Editing a nanobody against a Saprolegniaceae thioesterase

The target, a thioesterase from Saprolegniaceae (possibly one domain of a larger protein): MTIPRVMWNMLSGVVRRRVNKPAPGCLMDRPSIWKTRIGFIDTDLNVHLNNASYLTQMELAIWYAVAHTGILDRVLAKRWYFLIGSQAIRYRHQIPPLRPIEVHTQTIYWDDTWVYLQARFVCPGTGKLYAEGLSRITLRHGRDTVHPTNMFDVVYQVETGEKQYVQPEMPDVIRDYLAWDASSAVSMKEYALEPTPRLPLTSSFNLPWEKL

The starting nanobody: QVQLVESGGGSVQAGGSLRLSCAASGSTSKIEVMGWFRQAPGKEREGVAALLTWNDKPYYADSVKGRFTVSLDNAKNTVYLQMNSLKPEDTALYYCAAKERGWGGYLDPSNYDYWGQGTQVTVSA

Backbone model:
């Protein structure tokens, strides 16, 4: 189901680039804005955007953004690919079906390997924030990591070496996300060594979704 | 550092119009959003309108949609709020605010970094 939607949104971004090429710095200094509408296939039994579909929309918005900014052309020419290392999302408000929404995608941090994209799900009329998320993405060629600056030259529409890129100050949200990611990696390693961890028993308090 | 100065407030009868101005000065290059907020006596500050500075995309509270228009003059670093068809319920102290890139929605006052002193708007029945 996702492959046709990815291709459609890549095509949409390519067409939008031809009609209205973004100013230099889109996706970096300014968000890429992807306009979409929630379909019924994306809703749960309560007729609202289900939680898993947010991750799908974040991915589709990224494919639109890379097509719209021209990064896709570079990726295809160099035979590169993206790898998503992890994602996080915080929900604030439900999104009804057929409601037009905007997904704003913007780079908020990067290092020698990873680019951290913020996603905002907003109401086109009010700017009400429905949800906010992060995607941790790396660019690969075979087994090698491609440095993020290879994308930045495309975004800023400059030649290699013409612009110097300064790593931004790490936002608190990224520091905390990396802390979670590091703890998760330790937890996964501990499970692989001792696959039957002793968790709180059913007689102790459990979160509602774990015991419903 | 950004300084914001509002002007254009005053008294008007219901159905009338006012135009608020907010002049921004200082280090404005990192400002993502300019917004208008209001606070009536005994109520919390609420978002009225906001404008993305790079593409002039506006956002409006539902209570003002169709009546208020936000706009930006980049040459003067000034944002405007044209208020038409004013109602007594619009009576409040109106604040200009500016937001650097970050988290949160565009009409949420907790997300804004810089604030003006406010200008009073009074709408009589």
């Amino acid at each position: 189901m996702t492959i046709p939607r990815v291709m459609w949104n890549m095509l949409s971004g390519v067409v939008r680039r031809r009609v209205n090429k973004p100013a230099p710095g889109c996706l970096m200094d300014r968000p890429s804005i992807w306009k979409t509408r929630i379909g019924f296939i994306d809703t749960d039994l309560n007729v609202h955007l289900n939680n898993a579909s947010y991750l799908t929309q974040m991915e589709l918005a990224i494919w639109y953004a890379v097509a719209h900014t021209g990064i896709l052309d570079r990726v295809l020419a160099k035979r590169w690919y993206f790898l998503i290392g992890s994602q996080a999302i915080r929900y604030r408000h439900q999104i009804p079906p057929l409601r037009p929404i905007e997904v704003h995608t913007q780079t908020i941090y990067w290092d020698d390997t990873w680019v951290y994209l913020q996603a905002r799900f907003v109401c086109p009329g009010t700017g009400k924030l429905y949800a906010e998320g992060l995607s941790r993405i790396t660019l690969r060629h075979g087994r090698d990591t491609v440095h993020p600056t290879n994308m930045f030259d495309v975004v800023y529409q400059v030649e290699t070496g013409e612009k110097q890129y300064v790593q931004p100050e790490m936002p608190d949200v990224i520091r905390d996300y990396l802390a979670w990611d590091a703890s998760s990696a330790v937890s996964m390693k501990e499970y692989a060594l001792e696959p039957t961890p002793r968790l709180p028993l059913t007689s102790s308090f459990n979160l509602p979704w774990e015991k419903l | 550092q950004v300084q914001l100065v509002e002007s254009g407030g005053g008294s008007v009868q219901a159905g009338g119009s006012l135009r608020l101005s907010c002049a921004a000065s200082g280090s404005t290059s990192k400002i993502e959003v300019m917004g208008w907020f209001r606070q009536a006596p005994g109520k919390e500050r609420e978002g009225v309108a906001a404008l993305l500075t790079w593409n002039d995309k506006p956002y409006y509270a539902d209570s003002v949609k169709g009546r208020f228009t936000v706009s930006l003059d980049n040459a003067k670093n000034t944002v405007y709020l044209q208020m038409n068809s004013l109602k007594p319920e619009d009576t409040a102290l109106y604040y200009c605010a500016a937001k650097e890139r970050g988290w949160g929605g565009y009409l949420d006052p907790s997300n804004y970094d810089y604030w003006g002193q406010g200008t009073q708007v009074t709408v009589s029945a």

The site spanned several of the target's strands and loops, with residues numbered here sequentially along each chain. From the nanobody's CDR2, Trp54 lay against the target's Arg30 and Pro31, Lys57 formed a salt bridge with its Glu102, and Tyr59 rested on its loop from Pro124 to Gly127. From CDR3, Trp103 covered the target's Ile108 and Gln118, Tyr106 hydrogen-bonded to its His104, and Leu107 leaned on its Thr126.

Every structure and outcome below was computed, and none was measured. Each step began from the best design so far and was compared with it.

The first step put aspartate in place of the binder's Gly102, in CDR3. The way I see it, this was a large loss for predicted binding. The glycine had only grazed the target's Arg120, and the variant had no reliable pose. An acid near an arginine looks attractive on paper, but opposite charges were evidently not enough here. I kept the starting design.

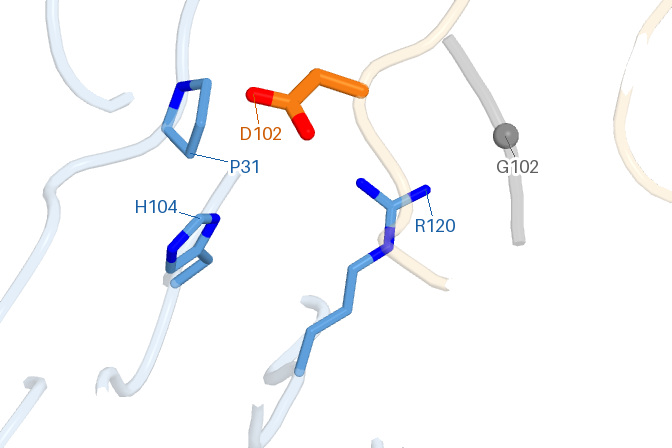
Aspartate (orange) in place of Gly102 (gray), laid onto the earlier pose, with the target's Pro31, His104 and Arg120 in blue. The close-ups each come from a single predicted structure, whose polar contacts are dashed; the discussion ignores those that don't recur across predictions.

Next came glutamate in place of the binder's Asp108, also in CDR3. This variant was predicted to bind more tightly than the best design so far. The aspartate had made no lasting contact, whereas glutamate formed a salt bridge with the target's Arg92, probably because one extra carbon brought the same charge within reach. The binder's Tyr59 also gained a hydrogen bond to the target's His104 and eased off its Gly125. The edit was carried forward.

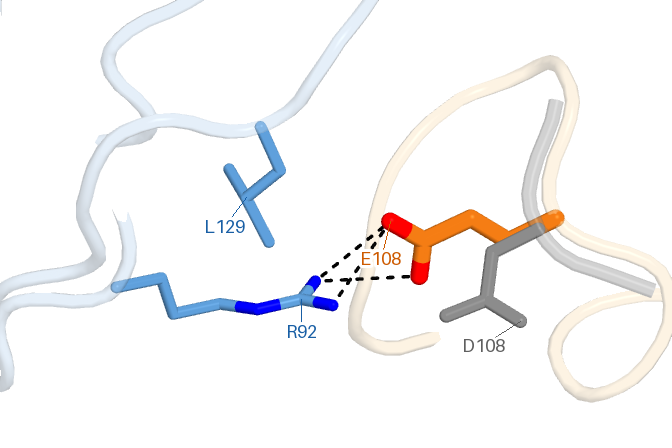
Glutamate in place of Asp108, with the target's Arg92 and Leu129.

With arginine in place of the binder's new Glu108, predicted affinity was sharply reduced. No dependable pose emerged. The likely reason was that the edit removed the partner of the target's Arg92 and set a second positive charge beside it. Glutamate stayed.

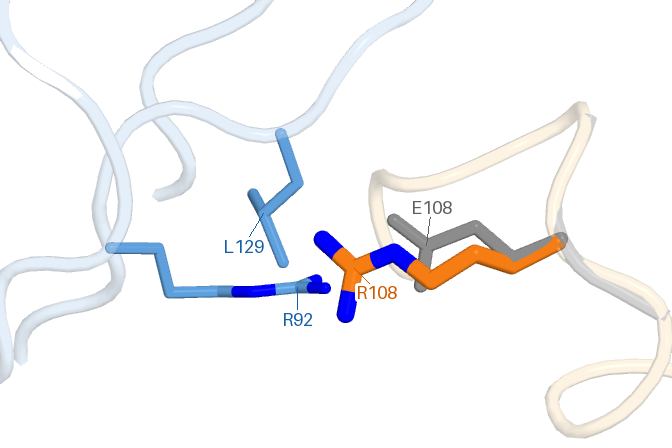
Arginine in place of Glu108, laid onto the earlier pose, with the target's Arg92 and Leu129.

The following step combined alanine in place of the binder's Pro58, phenylalanine in place of Trp103 and asparagine in place of Tyr106. The computed verdict on binding was strongly unfavorable. Pro58 had been marginal, but Trp103 had covered the target's Ile108, Gln118, Glu132, Leu134 and Val173, and Tyr106 had engaged its His104 and Gly127. Shrinking both aromatics may have cost too much surface, though no single edit could be blamed for the uncertain pose. I kept none.

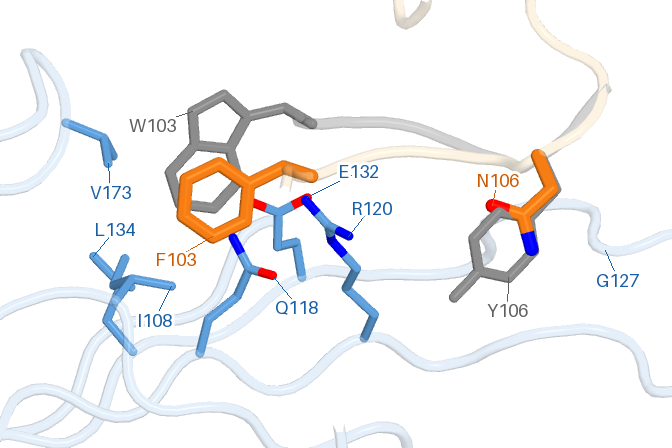
Phenylalanine in place of Trp103 and asparagine in place of Tyr106, laid onto the earlier pose, with the target's Ile108, Gln118, Arg120 and Val173.

When the binder took leucine in place of Asn55, aspartate in place of Tyr59 and proline in place of Arg101, its predicted hold on the target weakened greatly. Asn55 and Arg101 had only brushed the surface, while Tyr59 had hydrogen-bonded to the target's Glu102 and His104 and lain along its Pro124 loop. Losing that ring and bringing an acid toward the target's glutamate was a plausible cause, but the three edits were not separated. The variant had no clear pose and was dropped.

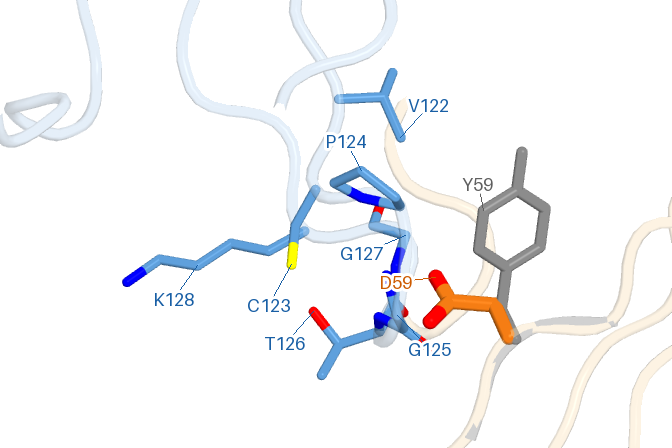
Aspartate in place of Tyr59, laid onto the earlier pose, with the target's Val122 through Lys128.

Then came isoleucine alone in place of the binder's Tyr59. As I read the prediction, this was a heavy loss for binding. Isoleucine is hydrophobic, but it has neither a flat ring to lay against the target's loop nor a hydroxyl for its Glu102 and His104. The lack of a trustworthy pose suggested that the position needed more than hydrophobic bulk, and tyrosine stayed.

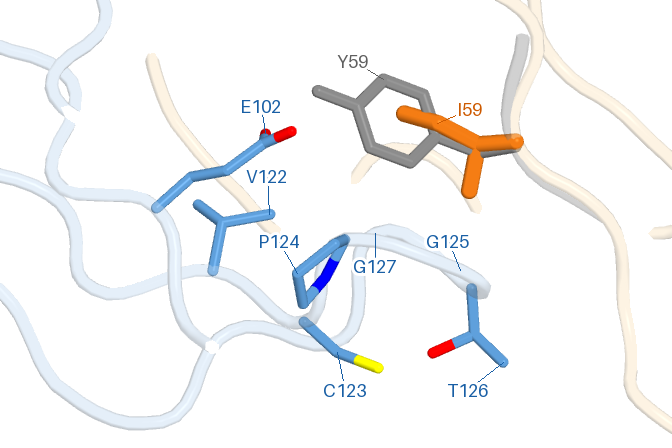
Isoleucine in place of Tyr59, laid onto the earlier pose, with the target's Glu102 and Pro124 through Gly127.

A variant with glutamate in place of the binder's Tyr59, glutamate in place of Arg101 and proline in place of Glu108 was expected to bind far less tightly. It gave up both the tyrosine's network and the salt bridge to the target's Arg92, and it could not be placed with confidence. Either sacrifice might have sufficed, so little could be learned about position 101. I set it aside.

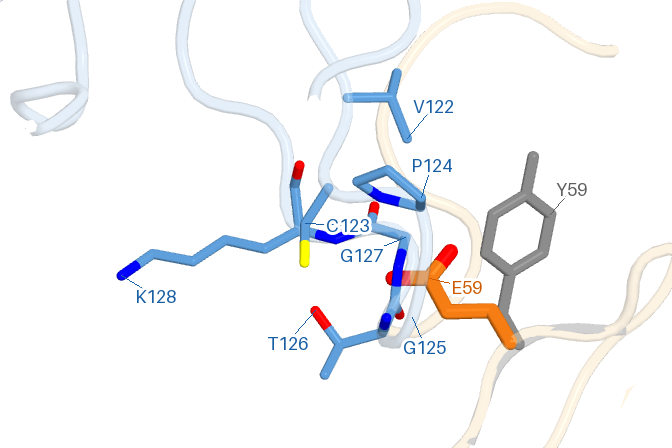
Glutamate in place of Tyr59, laid onto the earlier pose, with the target's Val122 through Lys128.

In CDR1, with glutamine in place of the binder's Glu32, predicted affinity improved. The glutamate had just skimmed the target's Gln106, whereas glutamine hydrogen-bonded to the backbone of its Asp29. The two side chains are nearly the same size, but an amide can donate a hydrogen bond and carries no charge to repel a nearby aspartate, which probably explained the gain. The binder's Tyr59 also settled back onto the target's Gly125. This became the best design so far.

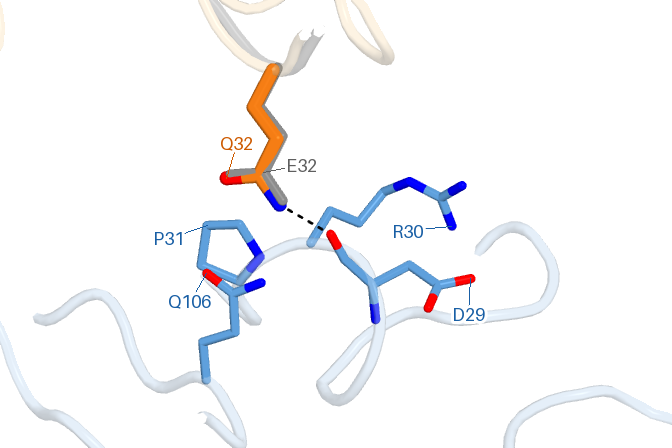
Glutamine in place of Glu32, with the target's Asp29, Arg30, Pro31 and Gln106.

Glutamate in place of the binder's Lys57, valine in place of Gly102 and leucine in place of Gly105 were evaluated together, and the predicted effect was very unfavorable. Lys57 had paired with the target's Glu102 and bonded to its Pro124 backbone. The backbone of the binder's Gly102 had bonded to the target's Gln118 and Arg120, while Gly105 had sat lightly by its Leu129. Charge reversal or crowding could each have explained the absence of a firm pose. All three were discarded.

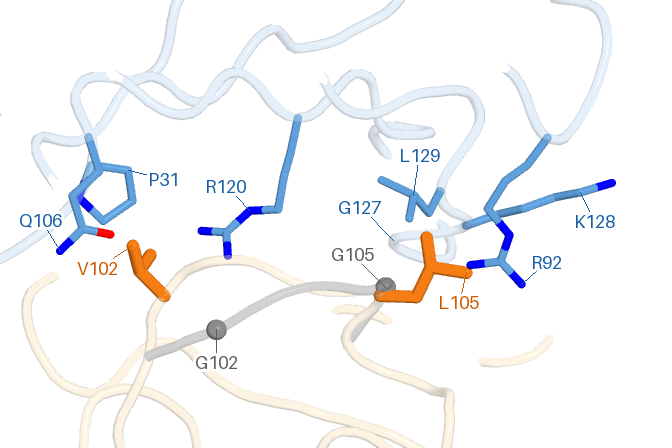
Valine in place of Gly102 and leucine in place of Gly105, laid onto the earlier pose, with the target's Arg92, Arg120 and Leu129.

With lysine in place of the binder's Arg101, lysine in place of Gly102 and proline in place of Glu108, modelled binding weakened severely. Arg101 had by now been hydrogen-bonding to the backbone of the target's Met28. The edits shortened that side chain, put a positive charge near the target's Arg120 and removed the partner of its Arg92. No credible pose remained to tell these effects apart, and the best design so far stood.

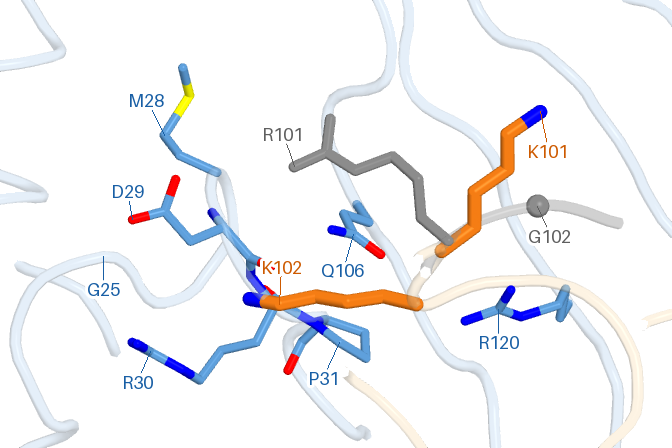
Lysine in place of both Arg101 and Gly102, laid onto the earlier pose, with the target's Met28, Gln106 and Arg120.

The next edit was proline in place of the binder's Gly102. To my eye, the prediction amounted to a major loss for binding. The glycine backbone had bonded to the target's Gln118 and Arg120, and the variant found no settled pose. Proline restricts the backbone and has no amide hydrogen to donate, which may have disturbed the loop in this particular sequence. I did not keep it.

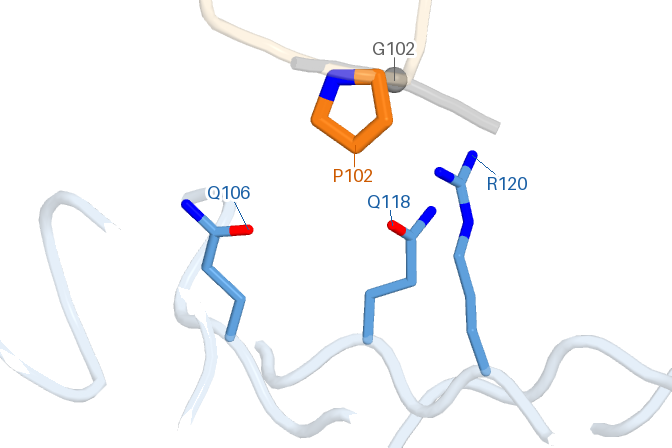
Proline in place of Gly102, with the target's Gln106, Gln118 and Arg120.

The variant with histidine in place of the binder's Arg101 was predicted to bind less tightly. Histidine rested against the target's Ile108, but the hydrogen bond to its Met28 backbone was gone. The shorter ring apparently could not match arginine's reach, and the new packing did not make up the difference. Arginine stayed.

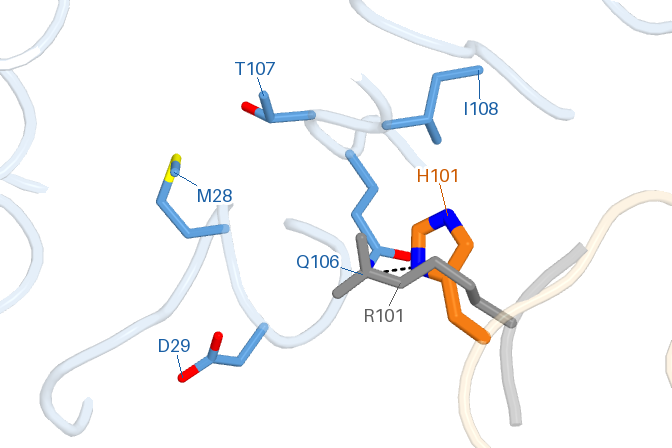
Histidine in place of Arg101, with the target's Met28, Asp29, Gln106, Thr107 and Ile108.

With phenylalanine in place of the binder's Leu107, computed affinity fell steeply. Leucine had simply leaned on the target's Thr126, and the variant's pose was uncertain. The larger, stiffer ring may not have fitted, although one modest contact hardly explained so big a change. Leucine was retained.

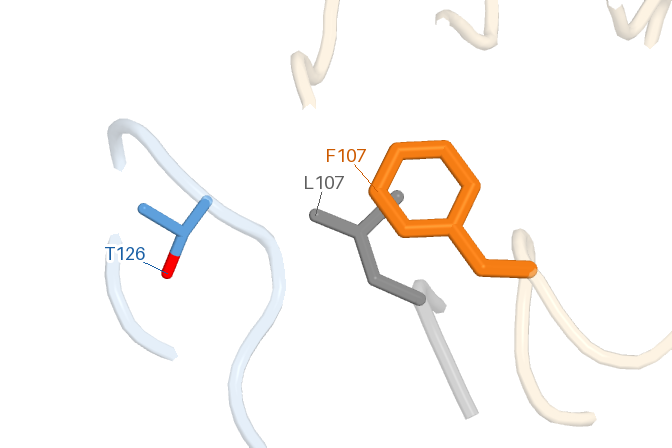
Phenylalanine in place of Leu107, with the target's Thr126.

Another step joined asparagine in place of the binder's Gln32, aspartate in place of Trp54 and arginine in place of Gly104. The computed call on binding was decidedly unfavorable. Gln32 had reached the target's Asp29, Trp54 had covered its Arg30 and Pro31, and the Gly104 backbone had bonded to its Glu132. A shorter amide, a missing ring and new bulk in CDR3 were all possible reasons why no convincing pose appeared. None was carried forward.

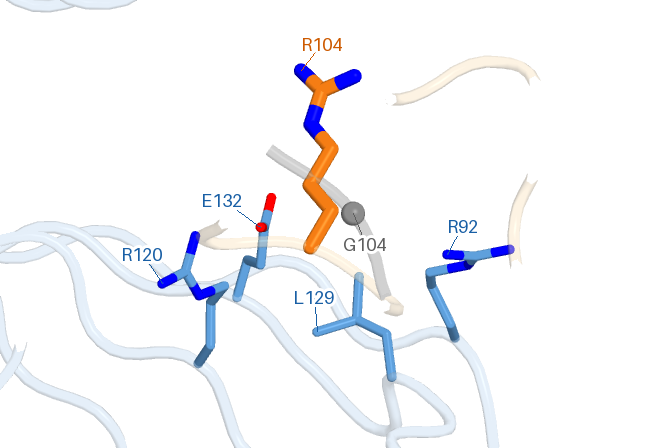
Arginine in place of Gly104, laid onto the earlier pose, with the target's Arg92, Arg120, Leu129 and Glu132.

When arginine went in place of the binder's Trp103, the predicted association weakened a great deal. Tryptophan had spread across the target's Gln118, Glu132, Leu134 and Val173. Arginine hydrogen-bonded to Gln118 but lay against the like charge of the target's Arg120. The pose shifted, and the binder's Arg101, Gly102 and Gly104 each lost a hydrogen bond, suggesting that the tryptophan had helped seat the whole loop. I kept it.

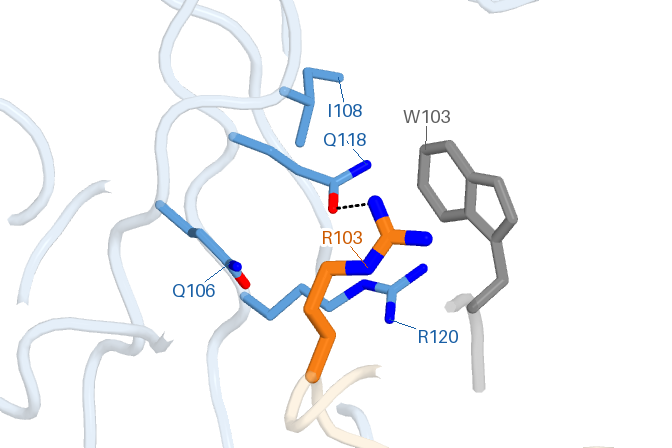
Arginine in place of Trp103, with the old binder laid onto the new pose beside the target's Gln106, Ile108, Gln118 and Arg120.

Valine in place of the binder's Glu108 was, by my reading, a large predicted loss for binding. It could not pair with the target's Arg92, and no reliable pose was found. Since the original aspartate had held a pose without that bridge, the negative charge or polarity itself may also have mattered. Glutamate remained.

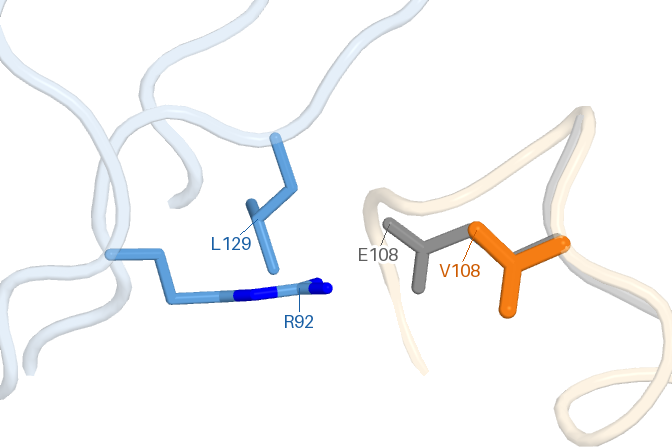
Valine in place of Glu108, laid onto the earlier pose, with the target's Arg92 and Leu129.

A variant with phenylalanine in place of the binder's Trp54, tyrosine in place of Trp103 and serine in place of Glu108 was expected to bind much more weakly. It offered smaller rings to the target's Pro31 and Val173 patches and no charge to its Arg92. The pose was unresolved, but losing the glutamate could have accounted for that alone, so the aromatic swaps could not be judged. The set was dropped.

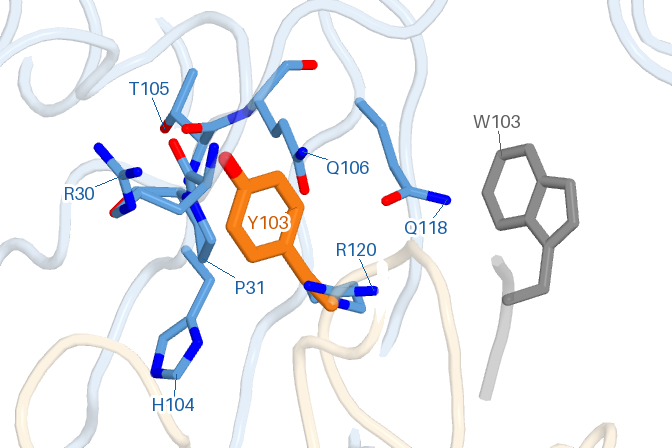
Tyrosine in place of Trp103, laid onto the earlier pose, with the target's His104, Gln106, Gln118 and Arg120.

Then came leucine in place of the binder's Lys99, proline in place of Gly102 and glutamate in place of Ser110. Predicted affinity improved greatly. Lys99 had sat close to the like charge of the target's Arg120, and leucine removed that charge while making no steady contact itself. Proline kept the backbone bond to the target's Gln118 and packed against Arg120, as the binder's Tyr106 now did too. Position 110 had no lasting contact before or after. The binder's Trp103 traded the target's Glu132 and Leu134 for its Pro171, and the binder's Arg101 let go of the target's Met28.

Proline alone had fared badly, so its effect depended on one or both companion edits. My guess was that relieving the repulsion let CDR3 settle around the target's Arg120, but no variant tested that alone. All three edits were kept.

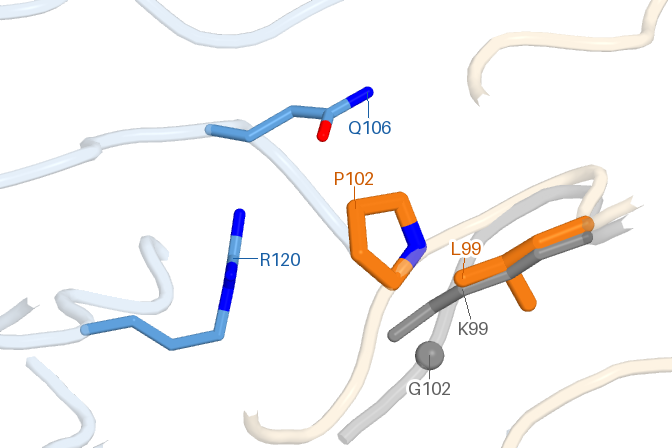
Proline in place of Gly102 and leucine in place of Lys99, with the target's Gln106 and Arg120.

That design was the best overall, with a confidently modelled interface and far stronger predicted binding than the start. It carried Gln32, Leu99, Pro102, Glu108 and Glu110.

The final nanobody: QVQLVESGGGSVQAGGSLRLSCAASGSTSKIQVMGWFRQAPGKEREGVAALLTWNDKPYYADSVKGRFTVSLDNAKNTVYLQMNSLKPEDTALYYCAALERPWGGYLEPENYDYWGQGTQVTVSA

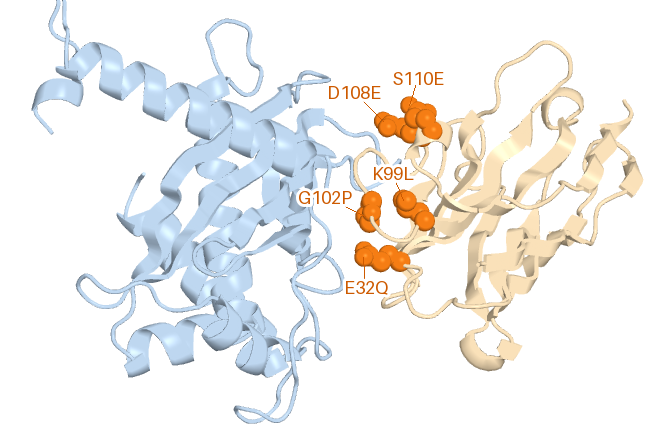
The final complex, with the target in pale blue, the binder in pale orange and the changed side chains as orange spheres.

For this target, the predictions favored a binder with tyrosine at 59, bonding to the target's Glu102 and His104 while covering its Pro124 loop, and tryptophan at 103 over its Ile108, Pro171 and Val173. They favored glutamate at 108 to reach the target's Arg92, a neutral amide at 32 for its Asp29 backbone, and a long hydrogen-bond donor at 101, where arginine ended up bonded to the target's Thr107 backbone. The binder's Trp54, Lys57 and Tyr106 also held the modelled interface, supplying a broad ring, a positive charge and a hydrogen-bonding aromatic, though none was edited alone.

The predictions argued against positive charge near the target's Arg92 or Arg120, against giving up the acid at binder position 108, and against phenylalanine at 107. At binder position 102 they disfavored aspartate, and favored proline only in the company of Leu99 and Glu110.